# Refining a nanobody against a PadR family regulator

An arginine on a strand of the target, a PadR family transcriptional regulator from Actinomycetes, offered both a long stem to pack against and a charged tip for polar partners. Nearby lay a second arginine, several tyrosines and a proline-bearing loop.

Target sequence: MTGARDPQLLKGVLPMLTLAVLARGESYGYQLVTVLRGAGLEDLSTGTLYPVLARLEREDLLTSHLVASPSGPARRYYRASAAGLRTLAERRRAWADLVGTVTRVLDTPPADTTTAPPPAGAGPSRPAEDPS

Starting nanobody: EVQLVESGGGLVQPGRSLTLSCAASGFTASIDIMGWYRQAPGKQRELVAAIDDRGTEYADSVKGRFTISRDNAKNSIYLQMNSLRPEDTALYYCAALTGEDMGEYWGQGTQVTVSS

Predicted starting complex, target first:
């Protein structure tokens, strides 16, 4: 059974997540795939991530270069640019606001067919009895 | 069988030029990065030059003297080494990195000796 992850939702957040990982340090492409898989994006592929890296680099939100490795062949490492870090900060704030809005909408119950008497002089609200 | 085969090494006088070649064969995954590395006796192996679809990188000690190039149709890379110095004496290896499985592949090396 696939997880609850929607590809369109992933497409919308993947650039932000990529910048967030790169804000912690330089990384190469397959290492980024591995980190994001370990964070819960188990089905993430290089075919999905590498176009995101290319777009972010074209937009100057990250840079890359070939780096010698003491233990193996050179790899292309990516890093967030100053503009990338500013964009990350903006997107983190926008995400928090969106999460708040989405939560409020989803936590509003459907039109309620259960009849409850109007509260007459009632005290504070009771906790919801059905957390589903 | 996956192979990287270097050629073009030899003994040359200082100030002369050599061209190294590396042919890759037997790869089923696409090759993302290829490069030249060298190891002098008693030293660690070091990058000389690397190339991918986005650009090239050179060790500082060879910038302006060495040029890497790639022929994708032949799955080959080349190293044009100009103005050779005795400190360029080393065993030169070709290496390839594939993207899908992060496979690292190395050739057997070709000796370059720069001496009077």

All structures and outcomes here were predicted by computation, and none was checked by experiment. Numbering is sequential along each chain and follows no antibody scheme.

Initially, the binder's Ile33 and Leu97 rested against that first arginine, Arg75, while its Glu104 paired with the charge. In CDR2, Asp52 and Arg54 formed salt bridges with the target's Arg76 and Glu57, respectively. Each trial modified the working design, meaning the best one so far.

## Trial 1

Threonine 56 to serine, leucine 97 to tyrosine and glutamate 104 to tyrosine made the binder's predicted hold far weaker. No reliable pose emerged. Losing the salt bridge from Glu104 to the target's Arg75, or crowding that arginine with aromatic rings, could have been responsible. The starting nanobody remained the working design.

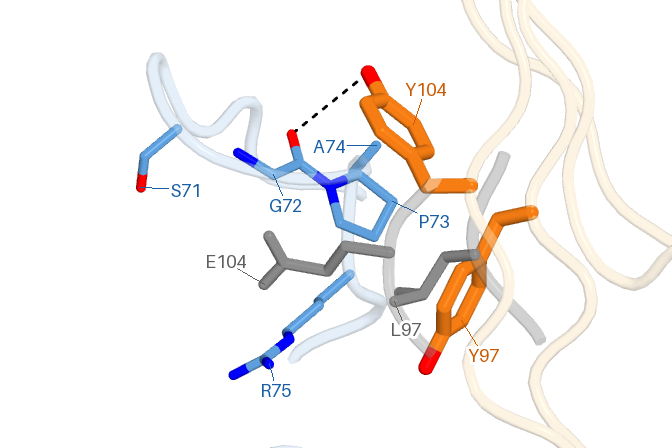
Glutamate 104 to tyrosine and leucine 97 to tyrosine, with old side chains gray, new ones orange, and target residues, including Pro73 and Arg75, blue. Only one of the repeated predictions is pictured each time, with dashes for its possible hydrogen bonds; the description keeps to bonds found in a majority of the models.

## Trial 2

In the computational screen, aspartate 52 to tryptophan with arginine 54 to glutamate was predicted to weaken binding greatly. The variant could not be placed with confidence and was dropped. It removed the charge pairing of CDR2 with the target's Arg76 and Glu57, and the new glutamate may have repelled the latter.

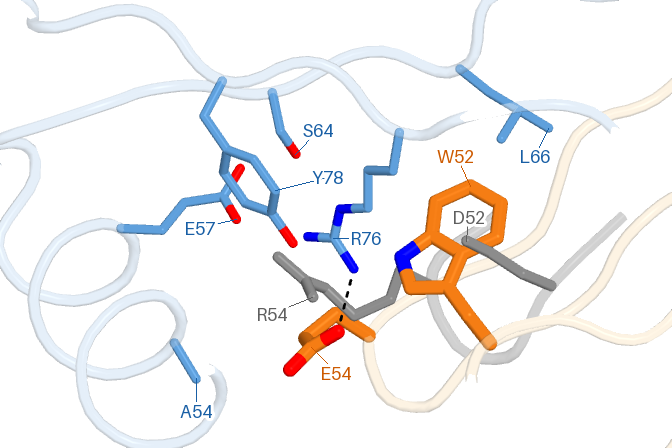
Arginine 54 to glutamate and aspartate 52 to tryptophan, with target Glu57, Leu66 and Arg76.

## Trial 3

According to the prediction, the variant with aspartate 52 to arginine and arginine 54 to glycine bound far worse than the working design. Its pose was uncertain, but Arg52 would probably have faced a like charge in the target's Arg76, while glycine offered the target's Glu57 no side chain to pair with.

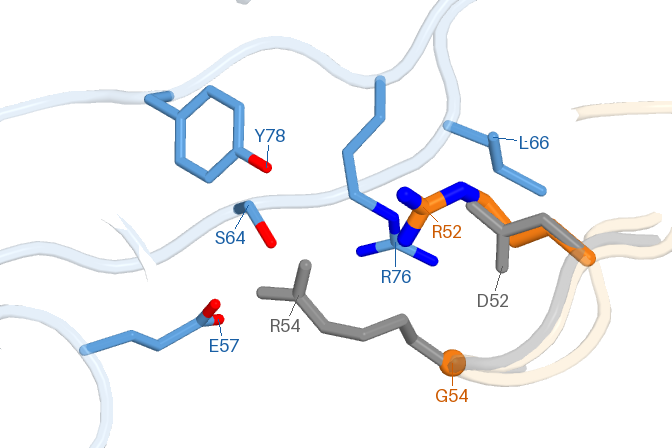
Aspartate 52 to arginine and arginine 54 to glycine, overlaid on the earlier pose with target Glu57 and Arg76.

## Trial 4

With alanine 95 to leucine and glutamate 100 to valine, the modelled hold was weaker. Ala95 had sat against the target's Pro73, whereas Glu100 had only grazed its Tyr30. Leucine may have been too large beside the proline, though without a dependable pose the cause stayed open.

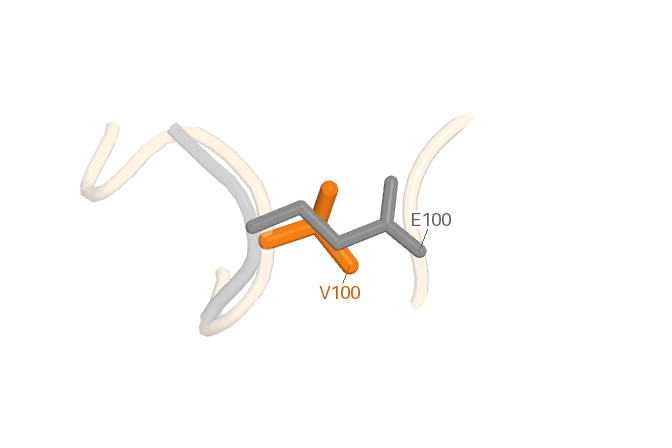
Glutamate 100 to valine, overlaid on the earlier pose, with no target residue near enough to draw.

## Trial 5

Glycine 55 to arginine with leucine 97 to glutamine was predicted to weaken binding. Again the placement was unreliable. Gly55 had lain near the target's Arg76, where added positive charge could be unwelcome, and polar glutamine may have been a poor replacement for leucine against the target's Arg75.

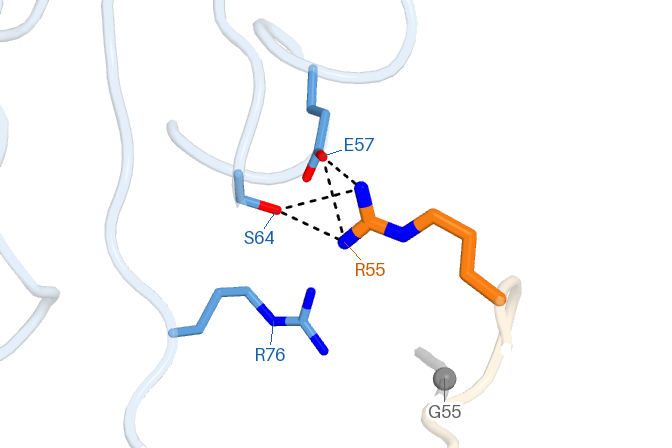
Glycine 55 to arginine, with target Glu57, Ser64 and Arg76.

## Trial 6

The variant carrying aspartate 52 to leucine and arginine 54 to tyrosine was computed to bind far worse than the working design. It yielded no trustworthy pose. Neither new side chain could form a salt bridge, suggesting that hydrophobic bulk was no substitute for charge opposite the target's Arg76 and Glu57.

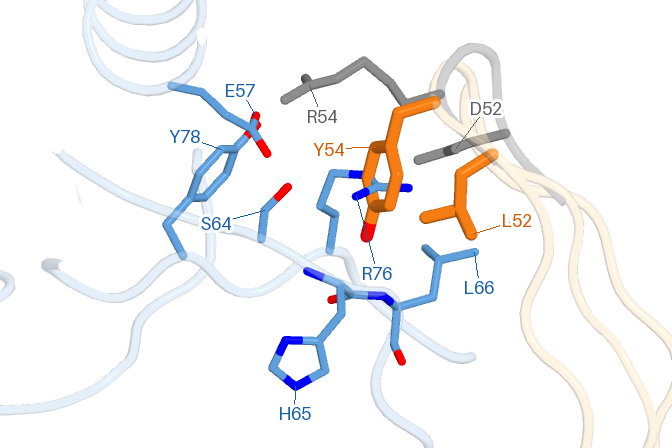
Arginine 54 to tyrosine and aspartate 52 to leucine, overlaid on the earlier pose with target Glu57, Leu66 and Arg76.

## Trial 7

In the leucine 97 to tryptophan variant, the predicted hold was weaker. Because this substitution came alone, the loss could be assigned to it. The pose was unresolved, but the rigid indole plausibly needed more room than leucine had occupied against the target's Arg75.

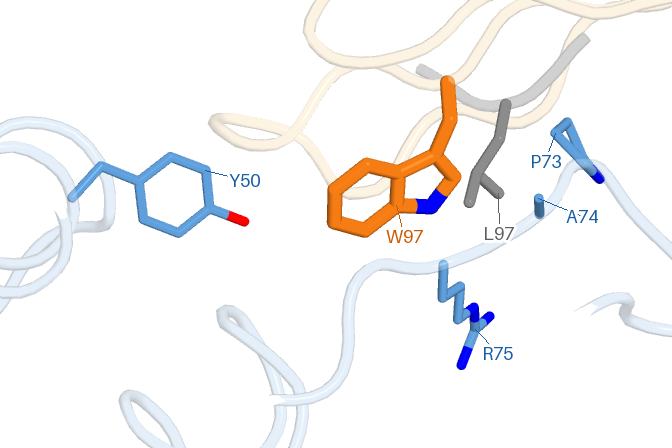
Leucine 97 to tryptophan, with target Tyr50, Pro73 and Arg75.

## Trial 8

In the screen, leucine 97 to alanine with glycine 99 to glutamate was predicted to strengthen binding. Ala97 touched the target's Pro73 instead of Arg75, and Glu99 lay against its Tyr50, which glycine had scarcely reached. The binder's backbone at Thr98, Met102 and Gly103 also gained hydrogen bonds to Arg75.

The smaller alanine may have let CDR3 settle around the arginine, although the new tyrosine contact could equally have mattered. Both substitutions entered the working design.

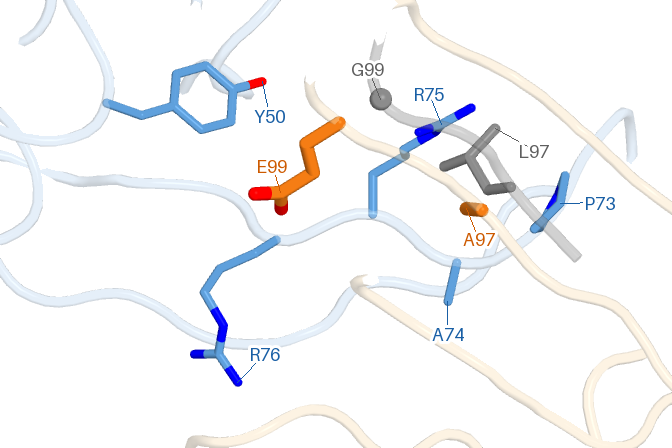
Glycine 99 to glutamate and leucine 97 to alanine, with target Tyr50, Pro73 and Arg75.

## Trial 9

According to the prediction, glycine 55 to tyrosine, glutamate 99 to tyrosine and glutamate 100 to aspartate gave a variant that bound worse than the working design. Tyr55 engaged the target's Glu57 and Arg76, Tyr99 stayed against its Tyr50, and Asp100 hydrogen-bonded to its Tyr30 and Thr46. However, the binder lost packing from Asp52 to Leu66 and from Met102 to Arg75. These losses at unchanged positions may have outweighed the local gains.

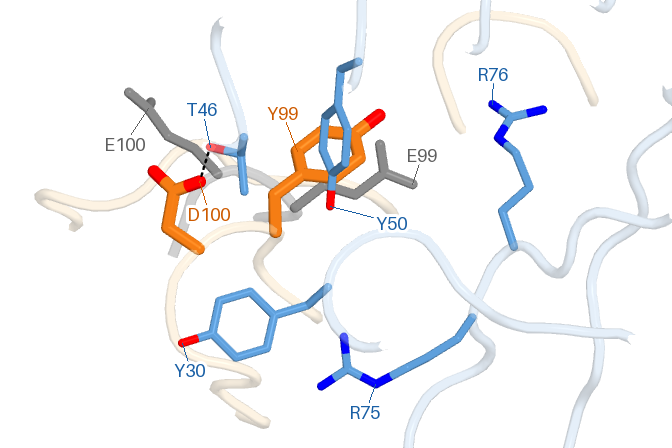
Glutamate 99 to tyrosine and glutamate 100 to aspartate, with target Tyr30, Thr46 and Tyr50.

## Trial 10

In the methionine 102 to asparagine variant, the modelled hold was stronger. Asn102 preserved the packing against the target's Tyr28 and Tyr30 and the backbone bond to Arg75, while its amide added hydrogen bonds to Tyr28 and Arg75. The binder's Ala97 now reached Arg75 too. A compact polar side chain apparently suited these partners better than a largely nonpolar one, and the substitution was carried forward.

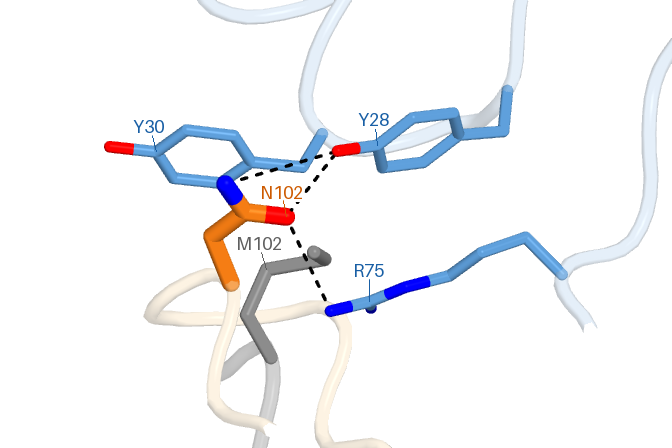
Methionine 102 to asparagine, with target Tyr28, Tyr30 and Arg75.

## Trial 11

Aspartate 52 to tyrosine, alanine 97 to tryptophan and glutamate 100 to tyrosine were together predicted to weaken binding sharply. Each ring found target surface to lean on, but the salt bridge to the target's Arg76 vanished, as did backbone bonds from the binder's Asn102 and Gly103 to Arg75. The added bulk seemed not to repay those polar losses.

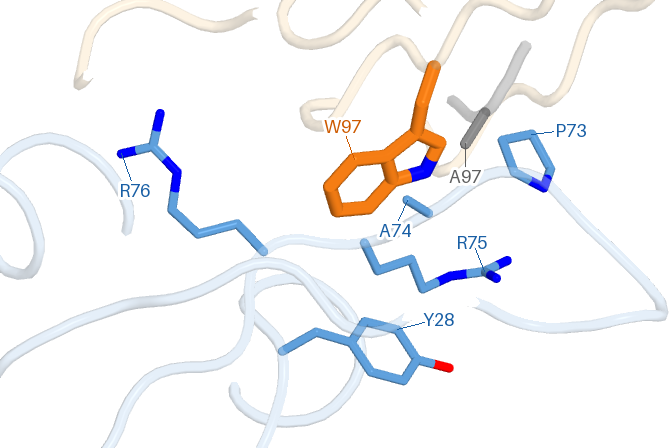
Alanine 97 to tryptophan, with target Pro73, Arg75 and Arg76.

## Trial 12

The variant with threonine 56 to serine and asparagine 102 to aspartate was computed to bind worse than the working design. Asp102 formed a salt bridge with the target's Arg75, while Ser56 gave up a marginal contact with its Leu66. Elsewhere, the binder's Asp52 came away from Leu66, and its Glu99 and Gly103 lost hydrogen bonds to Tyr50 and Arg75, respectively. Either substitution could have caused these shifts, and the variant was set aside.

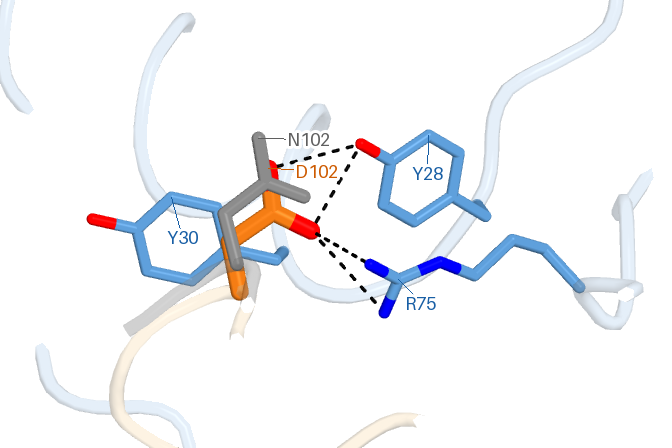
Asparagine 102 to aspartate, with target Tyr28, Tyr30 and Arg75.

## Trial 13

With alanine 97 to leucine, threonine 98 to valine and asparagine 102 to aspartate, the predicted hold was stronger. Asp102 again paired with the target's Arg75, now flanked by the binder's restored Leu97 and by Ile33. The backbone of Glu100 gained a hydrogen bond to the target's Thr46. Val98 had no lasting target contact, and hydrogen bonds to the target's Tyr28, Tyr50 and Arg75 were lost.

Since Asp102 had also appeared in a losing variant, its value may have depended on neighbours, perhaps on hydrophobic packing around the arginine. The contacts alone did not settle this. All three substitutions joined the working design.

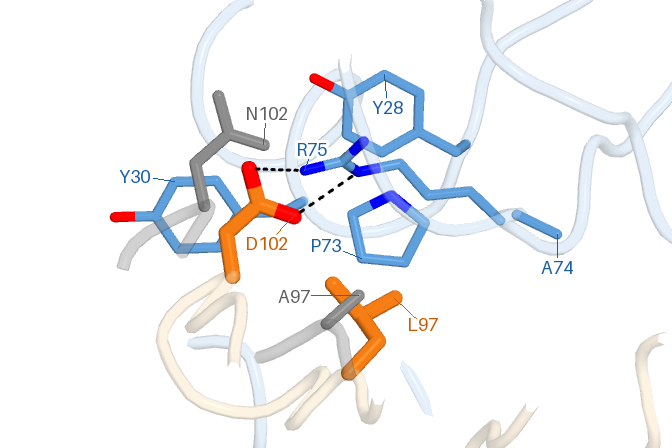
Asparagine 102 to aspartate and alanine 97 to leucine, with target Tyr30, Pro73 and Arg75.

## Trial 14

In the screen, alanine 29 to glycine, arginine 54 to serine and glutamate 99 to phenylalanine were predicted to weaken binding greatly. Position 29 made no stable contact either way, and Phe99 added packing against the target's Thr46. Ser54, however, lost the salt bridge to the target's Glu57 and the hydrogen bond to its Tyr78, making it the likeliest cause. The binder's Asp52 also left Leu66.

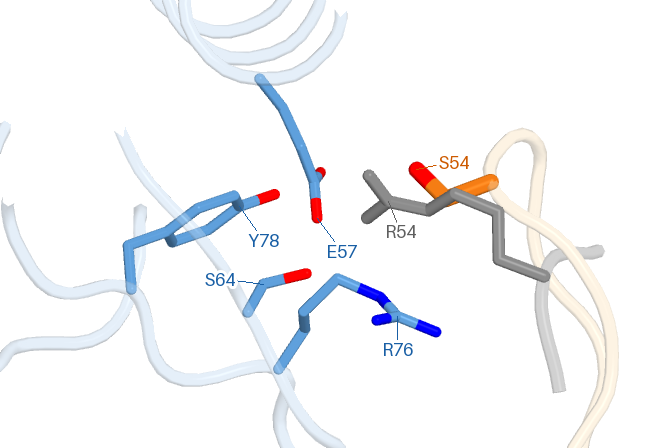
Arginine 54 to serine, with target Glu57, Arg76 and Tyr78.

## Trial 15

According to the prediction, the variant with arginine 54 to lysine, alanine 96 to glycine and glutamate 100 to isoleucine bound about as well as the working design. Lys54 kept the salt bridge to the target's Glu57 without the bond to Tyr78, suggesting that charge mattered more. Gly96 still only brushed the target's Pro73, and Ile100 retained the backbone bond to its Thr46. The working design stayed unchanged.

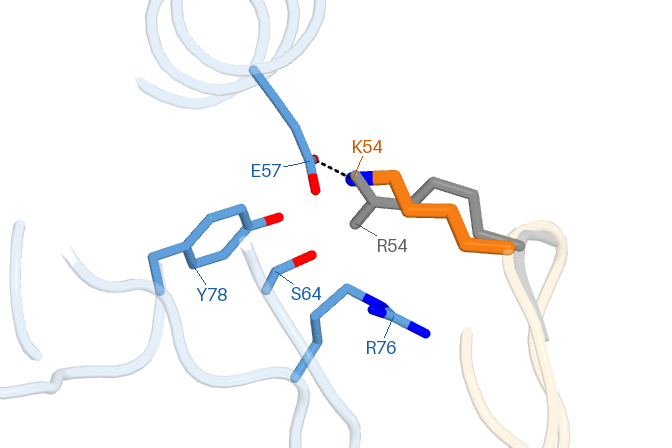
Arginine 54 to lysine, with target Glu57, Arg76 and Tyr78.

## The resulting design

The best design came from trial 13, with a confidently modelled interface and far better predicted binding than the start. Its net substitutions, all in CDR3, were threonine 98 to valine, glycine 99 to glutamate and methionine 102 to aspartate.

Final sequence: EVQLVESGGGLVQPGRSLTLSCAASGFTASIDIMGWYRQAPGKQRELVAAIDDRGTEYADSVKGRFTISRDNAKNSIYLQMNSLRPEDTALYYCAALVEEDDGEYWGQGTQVTVSS

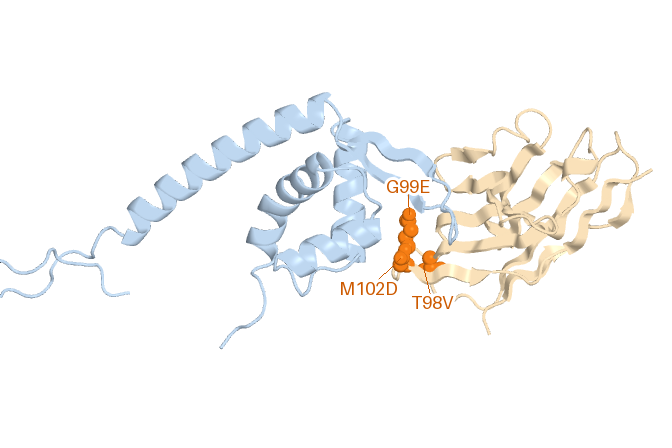
The whole final complex, with the target pale blue, the binder pale orange and side chains that differ from the start as orange spheres.

## What the predictions favored

The predictions favored surrounding the target's Arg75 with aliphatic packing from binder positions 33 and 97 and polar partners at 102 and 104. Asparagine improved position 102 on its own, while aspartate succeeded alongside Leu97 and Val98. Glutamate at 99 reached the target's Tyr50. The binder's Tyr37, Ala95 and Trp106 covered the Pro73 loop, though none was tested individually.

In CDR2, the predictions favored complementary charges: aspartate at 52 opposite the target's Arg76, and arginine or lysine at 54 opposite its Glu57. Every variant that gave up either charge fared far worse, although each carried several substitutions. The models argued against removing those charges, placing aromatic rings at 97, or trading salt bridges for bulk.